# Mutating a nanobody against an antibiotic biosynthesis monooxygenase

The target, an antibiotic biosynthesis monooxygenase from Actinomycetes: MSVVVVATLTPQPGKLQQILDAFALVAPKVHDEPGCELYAAHRSANHVVIIERWSEAADLAAHAAGTPMTQLNALLRGLQSEPTDVTVLENVPFGDPLKGTIQ

The starting nanobody: QVQLVESGGGSVQAGGSLRLSCAASGRTADIYTVAWFRQAPGKERENVAVIRVGGGTTYYAESVKGRFTISRDNAKNTVYLQMNSLKPEDTAVYYCAAANYRISGISPPELFPYWGQGTQVTVSS

This is the structural model for those sequences.
Amino acid sequence: MSVVVVATLTPQPGKLQQILDAFALVAPKVHDEPGCELYAAHRSANHVVIIERWSEAADLAAHAAGTPMTQLNALLRGLQSEPTDVTVLENVPFGDPLKGTIQ
Amino acid sequence: QVQLVESGGGSVQAGGSLRLSCAASGRTADIYTVAWFRQAPGKERENVAVIRVGGGTTYYAESVKGRFTISRDNAKNTVYLQMNSLKPEDTAVYYCAAANYRISGISPPELFPYWGQGTQVTVSS
Repeated sequence: MSVVVVATLTPQPGKLQQILDAFALVAPKVHDEPGCELYAAHRSANHVVIIERWSEAADLAAHAAGTPMTQLNALLRGLQSEPTDVTVLENVPFGDPLKGTIQ
Repeated sequence: QVQLVESGGGSVQAGGSLRLSCAASGRTADIYTVAWFRQAPGKERENVAVIRVGGGTTYYAESVKGRFTISRDNAKNTVYLQMNSLKPEDTAVYYCAAANYRISGISPPELFPYWGQGTQVTVSS
């Protein structure tokens, strides 16, 4: 069963681009991890949001303990005004199978 | 570098109460979420309660809502689970878990990098 994750990062004032730069470095490495089906950065005025899909919970666990995540955590030190907020989700597909599932 | 030690488990009759403690040591400044999980024989670990450090926001599984209360003593780096109106189906090994990020809601065990060794709770009829 695939697992969807939404991670929200709140930058310190003036630090949003530095957070994006950290993801630019790390995201290609996360994309190479087993079971990574989606790892996509998004921004708003005040937040960086990563939307993820992992083929199974064990792949998410391996990612959470993996080298790319360790590197990311080091790069993010001092850049956030709050700890990263993480929500784990299960897709509830309504309607069209493609439009009702994260692509 | 975070160590979690549970205590307070034991045997109790149905309808009774127990209070579990989770003492944290090591790099506790990086802990932002603490949770209680339980695992009955032959079942998967179930997240029963979550507390977020710094705001005190709590979340509960439906199976324990109204009966269990998670709380934190900041001065002692200790998280508690007050379990009231216990039922035989609450019998399980209870685990304390922690994360270095903020978790919203009841969540799977894979999100938690730090774990205690567990404490047995037995509820007899």

The site on the target comprises a strand (D85, V86, T87, V88), the loop leading into it (E82, P83, T84) and a nonpolar helical patch (L60, A61, A64, A65). Numbering runs sequentially along each chain and follows no antibody scheme.

Every structure and outcome here is computed by a model, and nothing is measured in a laboratory. All mutations are in the binder, and each variant is built on and compared with the baseline, the best design so far.

## 1. Position 27

What does R to W at position 27, in CDR1, do to the starting design?

It is predicted to be neutral. The model cannot place the nanobody reliably with either the charged or the aromatic side chain, so there are no contacts to compare. The starting design remains the baseline.

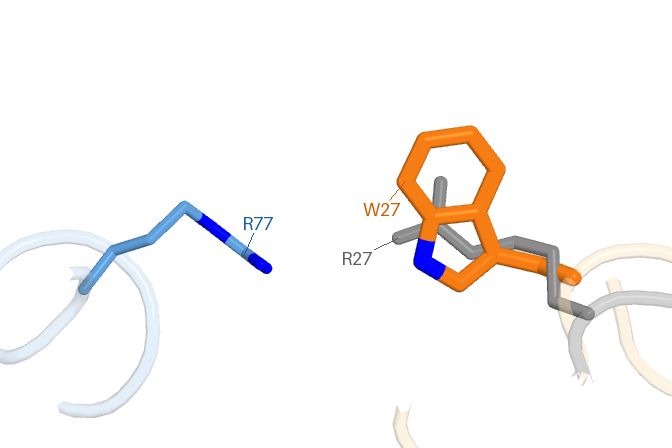
R to W at position 27 near target R77, with the old side chain gray, the new one orange and the target blue. In every panel, a dashed line is a polar contact in that particular model; some don't hold up in repeat predictions, and the text doesn't count them.

## 2. Positions 102 and 111

How do R to E at position 102 and L to W at position 111, both in CDR3, fare together?

Computed binding goes down. Neither design docks convincingly, so contacts cannot tell us whether the charge reversal or the added bulk is responsible. Both mutations are dropped.

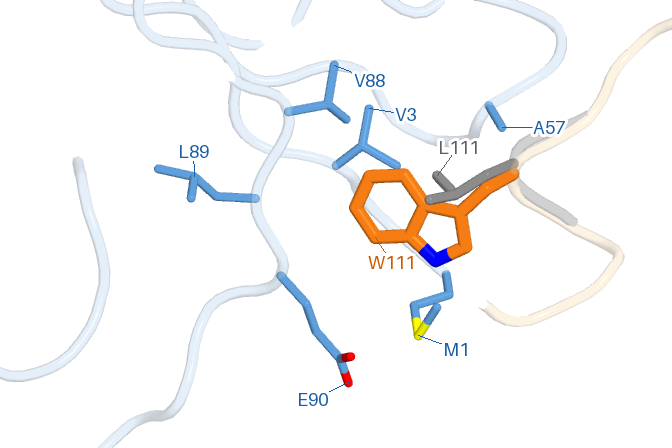
L to W at position 111, with the old binder laid onto the new pose, near target V3, A57, V88 and L89.

## 3. Position 101

What follows from Y to N at position 101, in CDR3?

The variant is far more likely to bind, by the model, and becomes the baseline. A well-defined complex appears, with N101 resting against target T84 and V86. Perhaps the small amide lets CDR3 approach the target strand where the tyrosine ring cannot.

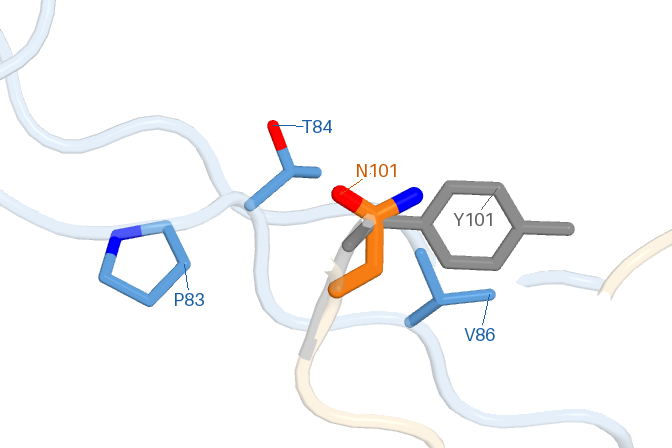
Y to N at position 101, with target P83, T84 and V86.

## 4. Positions 52 and 107

What happens with R to M at position 52, in CDR2, plus S to N at position 107, in CDR3?

Predicted binding is much weaker. In the baseline, R52 forms a salt bridge with target D85, and S107 grazes target V88; the variant has no dependable placement. Methionine cannot supply the charge and asparagine needs more room, so either could be responsible.

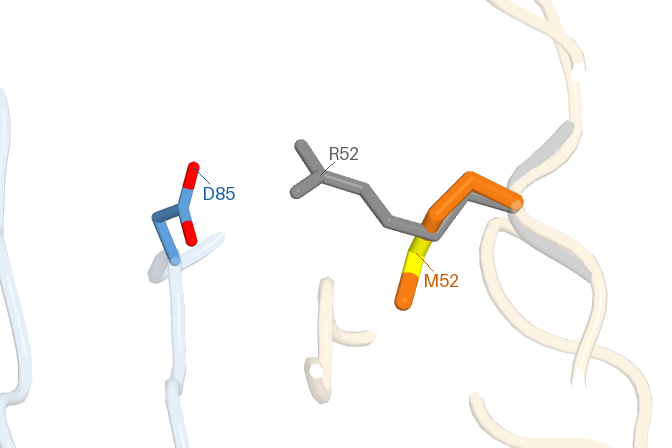
R to M at position 52 beside target D85, with the variant laid onto the earlier design's pose.

## 5. Position 104

How does the design respond to S to Y at position 104, in CDR3?

The mutation is predicted to be strongly deleterious. S104 lies against target T87 and makes backbone hydrogen bonds with target V86 and V88, as paired strands do. With tyrosine the docking becomes uncertain, suggesting that a large ring does not suit this close pairing.

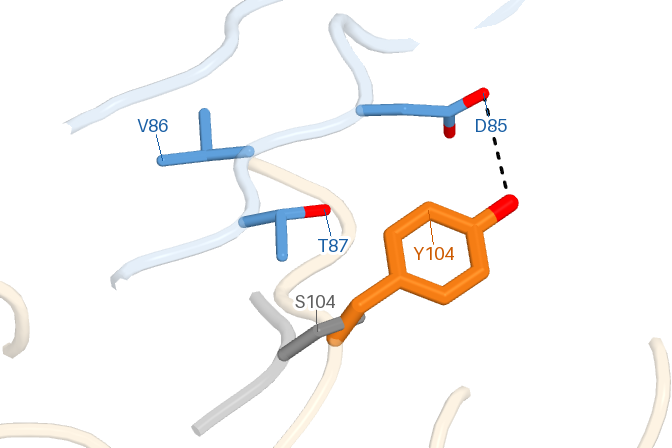
S to Y at position 104, with target D85, V86 and T87.

## 6. Positions 102 and 103

What comes of R to Y at position 102 with I to R at position 103?

Computed binding falls steeply. Baseline R102 forms a salt bridge with target E82, leans on P83 and D85, and pairs its backbone with T84 and V86, while binder I103 brushes target V86. The variant loses this defined arrangement. Shifting the charge along CDR3 may both break the salt bridge and put arginine beside a nonpolar residue, but these effects are not separated.

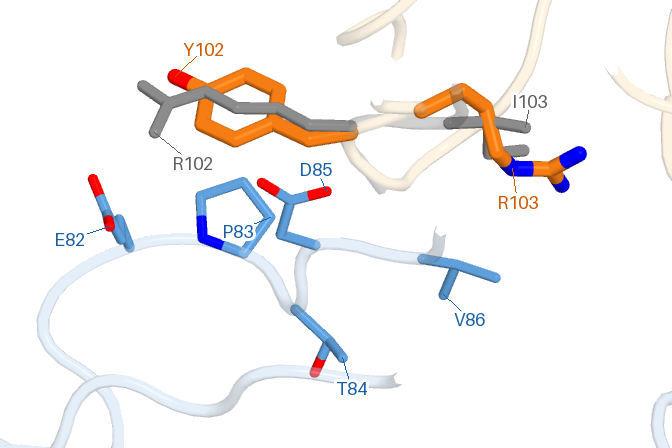
R to Y at position 102 and I to R at position 103, with target E82 through V86.

## 7. Position 107

What does S to K at position 107 do?

By the model, the variant is much less likely to bind. Serine's light contact with target V88 gives way to a complex that cannot be placed reliably. A long, charged side chain probably fits poorly beside that valine.

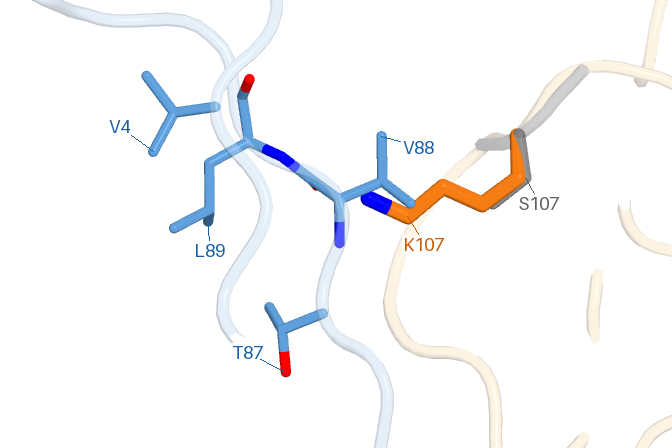
S to K at position 107, with the variant laid onto the earlier design's pose, near target V4, T87, V88 and L89.

## 8. Position 111

How does L to V at position 111 fare?

Predicted binding is weaker. Leucine only skims target A64 and V88, whereas valine sits against L60 and V88. The surrounding loop also shifts: binder P108 moves from target L60 to V88, E110 reaches target A57, and R102 leaves target D85. S104 gains a hydrogen bond to target D85 but loses its backbone bond to V88. The shorter side chain may win its contacts at the expense of strand pairing.

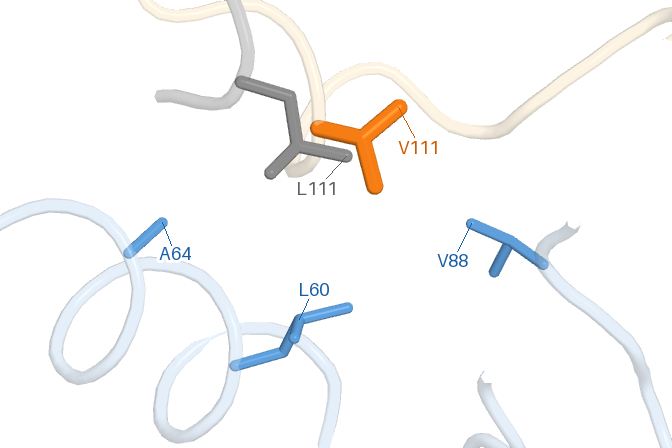
L to V at position 111, with target L60, A64 and V88.

## 9. Position 104

What is the effect of S to I at position 104?

It is predicted to be very harmful. Serine's pairing with target V86 and V88 is replaced by an uncertain placement. As with tyrosine, bulk beside target T87 is a plausible cause.

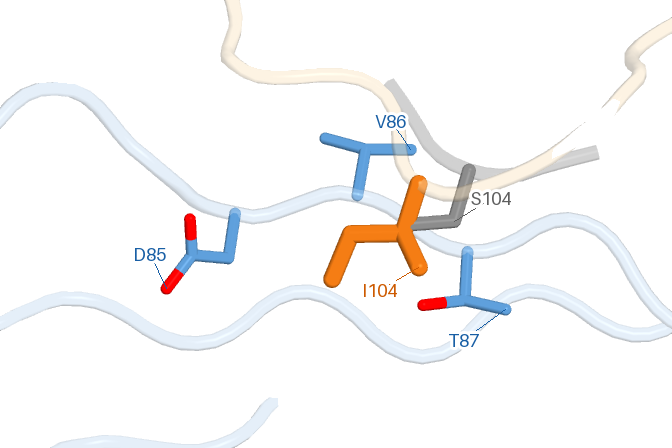
S to I at position 104, with target D85, V86 and T87.

## 10. Positions 107 and 111

What happens when S to A at position 107 accompanies L to F at position 111?

Computed binding goes up, and both mutations enter the baseline. A107 grazes target V88 just as serine does, while F111 settles against target L60 and A64, replacing leucine's glancing contacts. Binder P108 gains contact with target A61, and N101 loses contact with target V86. The aromatic ring plausibly covers the nonpolar patch better, although alanine may also contribute.

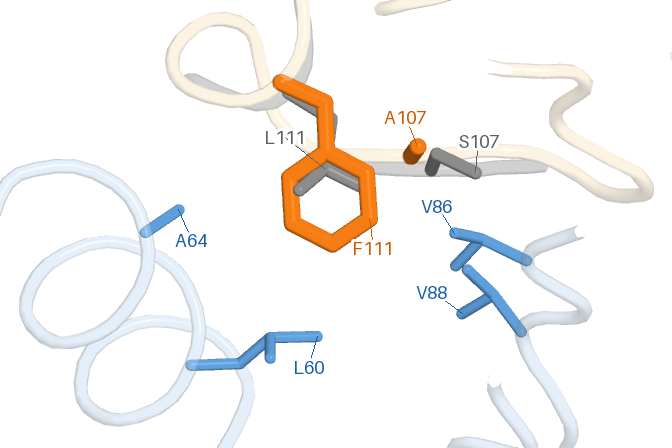
L to F at position 111 and S to A at position 107, with target L60, A64, V86 and V88.

## 11. Position 32

What follows from Y to V at position 32, in CDR1?

The mutation is predicted to be deleterious. Both residues touch target P83, but with valine, binder N101 no longer rests against target T84. Aromatic rings stack well on proline, and this one may also help position CDR3.

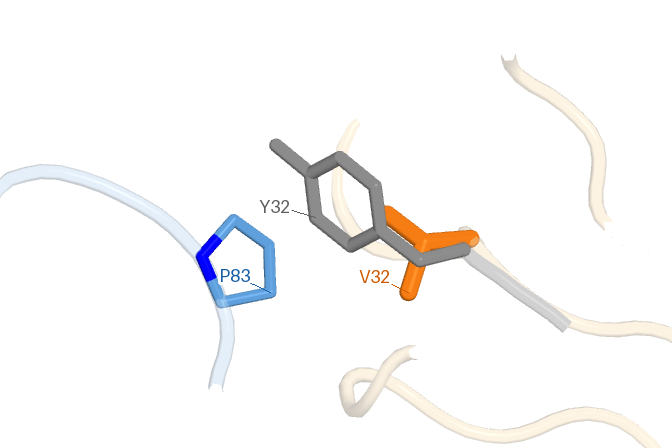
Y to V at position 32, with target P83.

## 12. Position 109

How does the design respond to P to K at position 109, in CDR3?

Predicted binding is stronger, so K109 is carried forward. Neither residue makes a lasting contact with the target, so the contacts do not explain the gain. Removing proline's backbone constraint might help the loop settle.

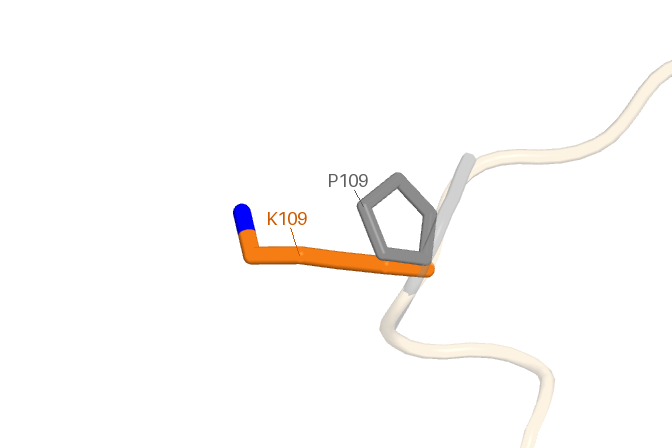
P to K at position 109, with no target residue close enough to draw.

## 13. Position 103

What does I to L at position 103 do?

Computed binding drops sharply. Leucine meets target V86 more fully than isoleucine does, and binder N101 regains contact with that valine, so the contacts leave the loss unexplained. One possibility is that isoleucine, which branches next to the backbone, better supports the extended shape needed for strand pairing.

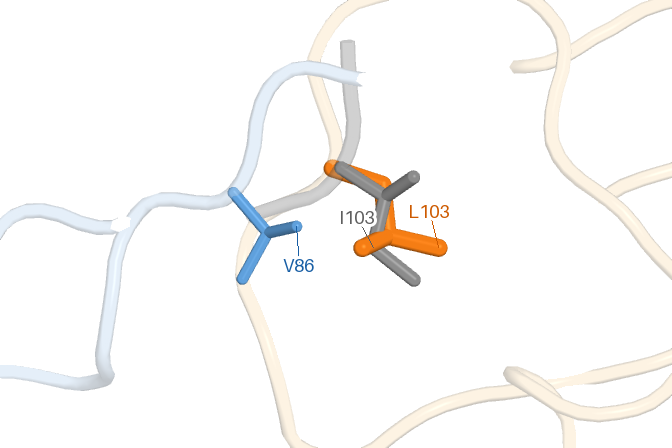
I to L at position 103, with target V86.

## 14. Positions 52 and 105

What comes of R to H at position 52 with G to T at position 105, in CDR3?

The pair is predicted to be strongly deleterious. H52 loses the salt bridge to target D85. Where glycine just reaches target V88, T105 hydrogen-bonds to its backbone and lies against target T87. Meanwhile binder S104 loses its own hold on those residues, and P108 leaves target L60. Threonine may be displacing its neighbor, but the missing charge could matter as much.

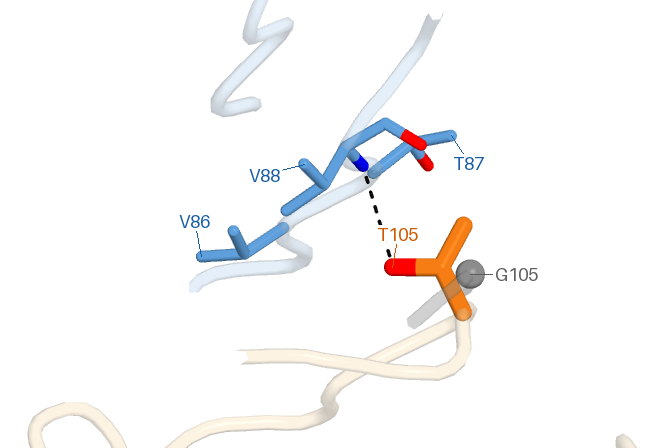
G to T at position 105, with target V86, T87 and V88.

## 15. Position 29

What is the effect of A to S at position 29, in CDR1?

It is predicted to be harmless but brings no gain, and the baseline keeps alanine. Neither residue engages the target consistently, so the added hydroxyl presumably has no partner there.

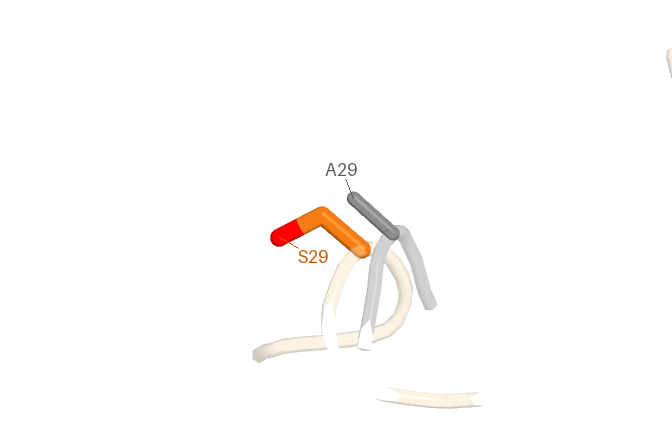
A to S at position 29, with no target residue close enough to draw.

## 16. Positions 32 and 104

How do Y to W at position 32 and S to L at position 104 fare together?

The variant is far less likely to bind, by the model. W32 still touches target P83, L104 keeps serine's contacts with target V86, T87 and V88, and R102 even adds a salt bridge to target D85. These contacts do not account for the result. It fits the pattern of larger residues at 104, but tryptophan may share responsibility.

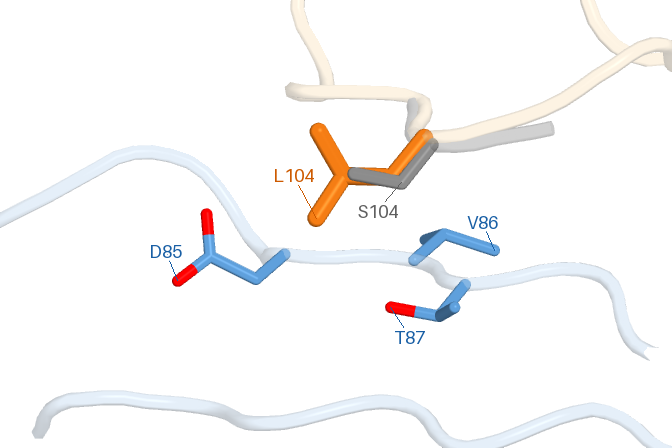
S to L at position 104, with target D85, V86 and T87.

## 17. Position 101

What happens with N to P at position 101?

Predicted binding is far weaker. In this baseline, N101 lies against target T84 and hydrogen-bonds to its backbone. Proline, which cannot donate a hydrogen bond, only skims target P83, T84 and V86, and binder P108 loses target L60. Being smaller than tyrosine is apparently not enough.

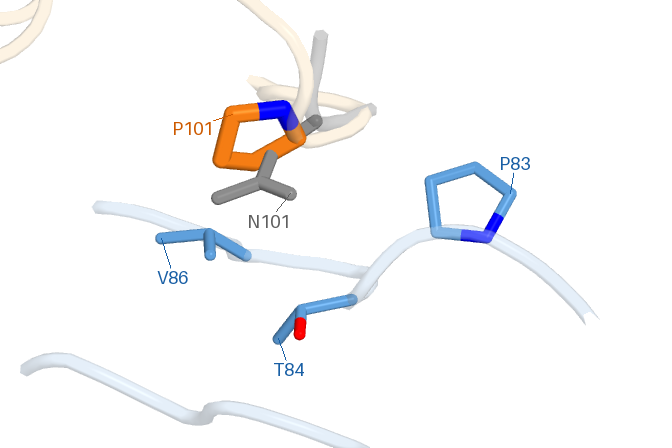
N to P at position 101, with target P83, T84 and V86.

## 18. Positions 101 and 104

What follows from N to G at position 101 with S to K at position 104?

The combination is predicted to be very harmful, and the model no longer settles on a complex. Glycine removes the side chain that meets target T84, while lysine adds length and charge where serine lies against target T87. Either might disrupt the pairing.

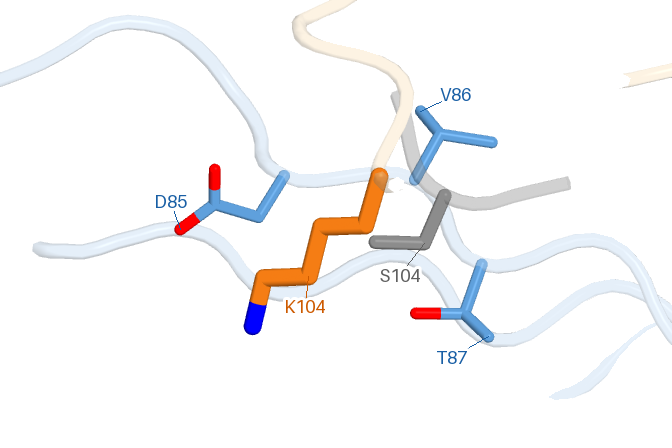
S to K at position 104, with target D85, V86 and T87.

## 19. Position 111

What does F to Q at position 111 do?

Computed binding goes down by a large margin. Phenylalanine covers target L60 and A64, whereas the glutamine variant has no reliable placement. A polar amide is probably a poor match for this hydrophobic patch.

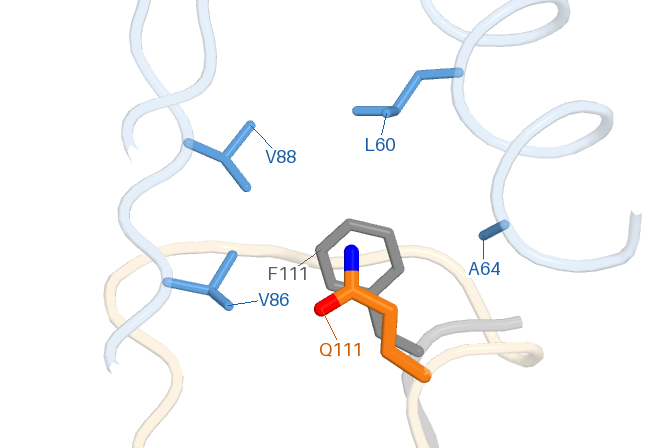
F to Q at position 111, with target L60, A64, V86 and V88.

## The resulting design

The best design is variant 12, which is far more likely to bind than the starting nanobody, by the model, and has a confidently predicted interface. It carries Y to N at position 101, S to A at position 107, P to K at position 109 and L to F at position 111.

Its sequence: QVQLVESGGGSVQAGGSLRLSCAASGRTADIYTVAWFRQAPGKERENVAVIRVGGGTTYYAESVKGRFTISRDNAKNTVYLQMNSLKPEDTAVYYCAAANNRISGIAPKEFFPYWGQGTQVTVSS

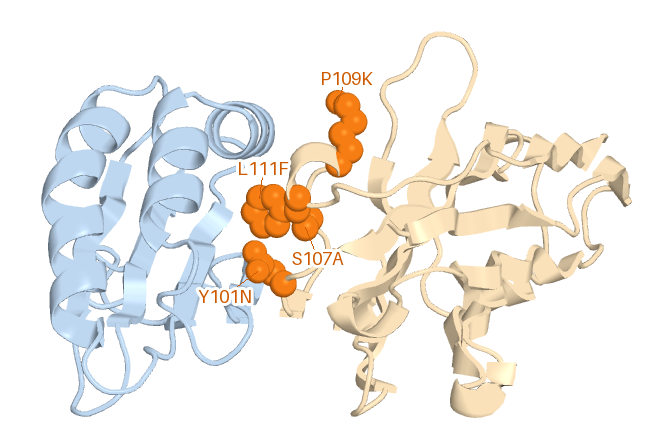
The whole final complex, with the target pale blue, the binder pale orange and the side chains that differ from the start as orange spheres.

## What this target wants from a binder

The predictions favor a CDR3 that pairs with the target backbone, through binder R102 at target T84 and V86, and binder S104 at target V86 and V88. Along this stretch they prefer a compact, hydrogen-bonding asparagine at 101, isoleucine at 103 and a small serine at 104. Binder R52 and R102 complement target D85 and E82, respectively, although neither arginine is mutated alone.

On the helical patch, the predictions favor phenylalanine at 111 against target L60 and A64, supported by P108 on target L60 and A61, and E110 on target A61 and A65. Tyrosine at 32 suits target P83, a small residue suits 107, and lysine is preferred to proline at 109 despite having no steady contact.

The model argues against bulk at 104, lysine at 107, tyrosine or proline at 101, valine at 32, and valine or glutamine at 111. Extra contacts alone are a poor guide, since several variants gain them while predicted binding weakens.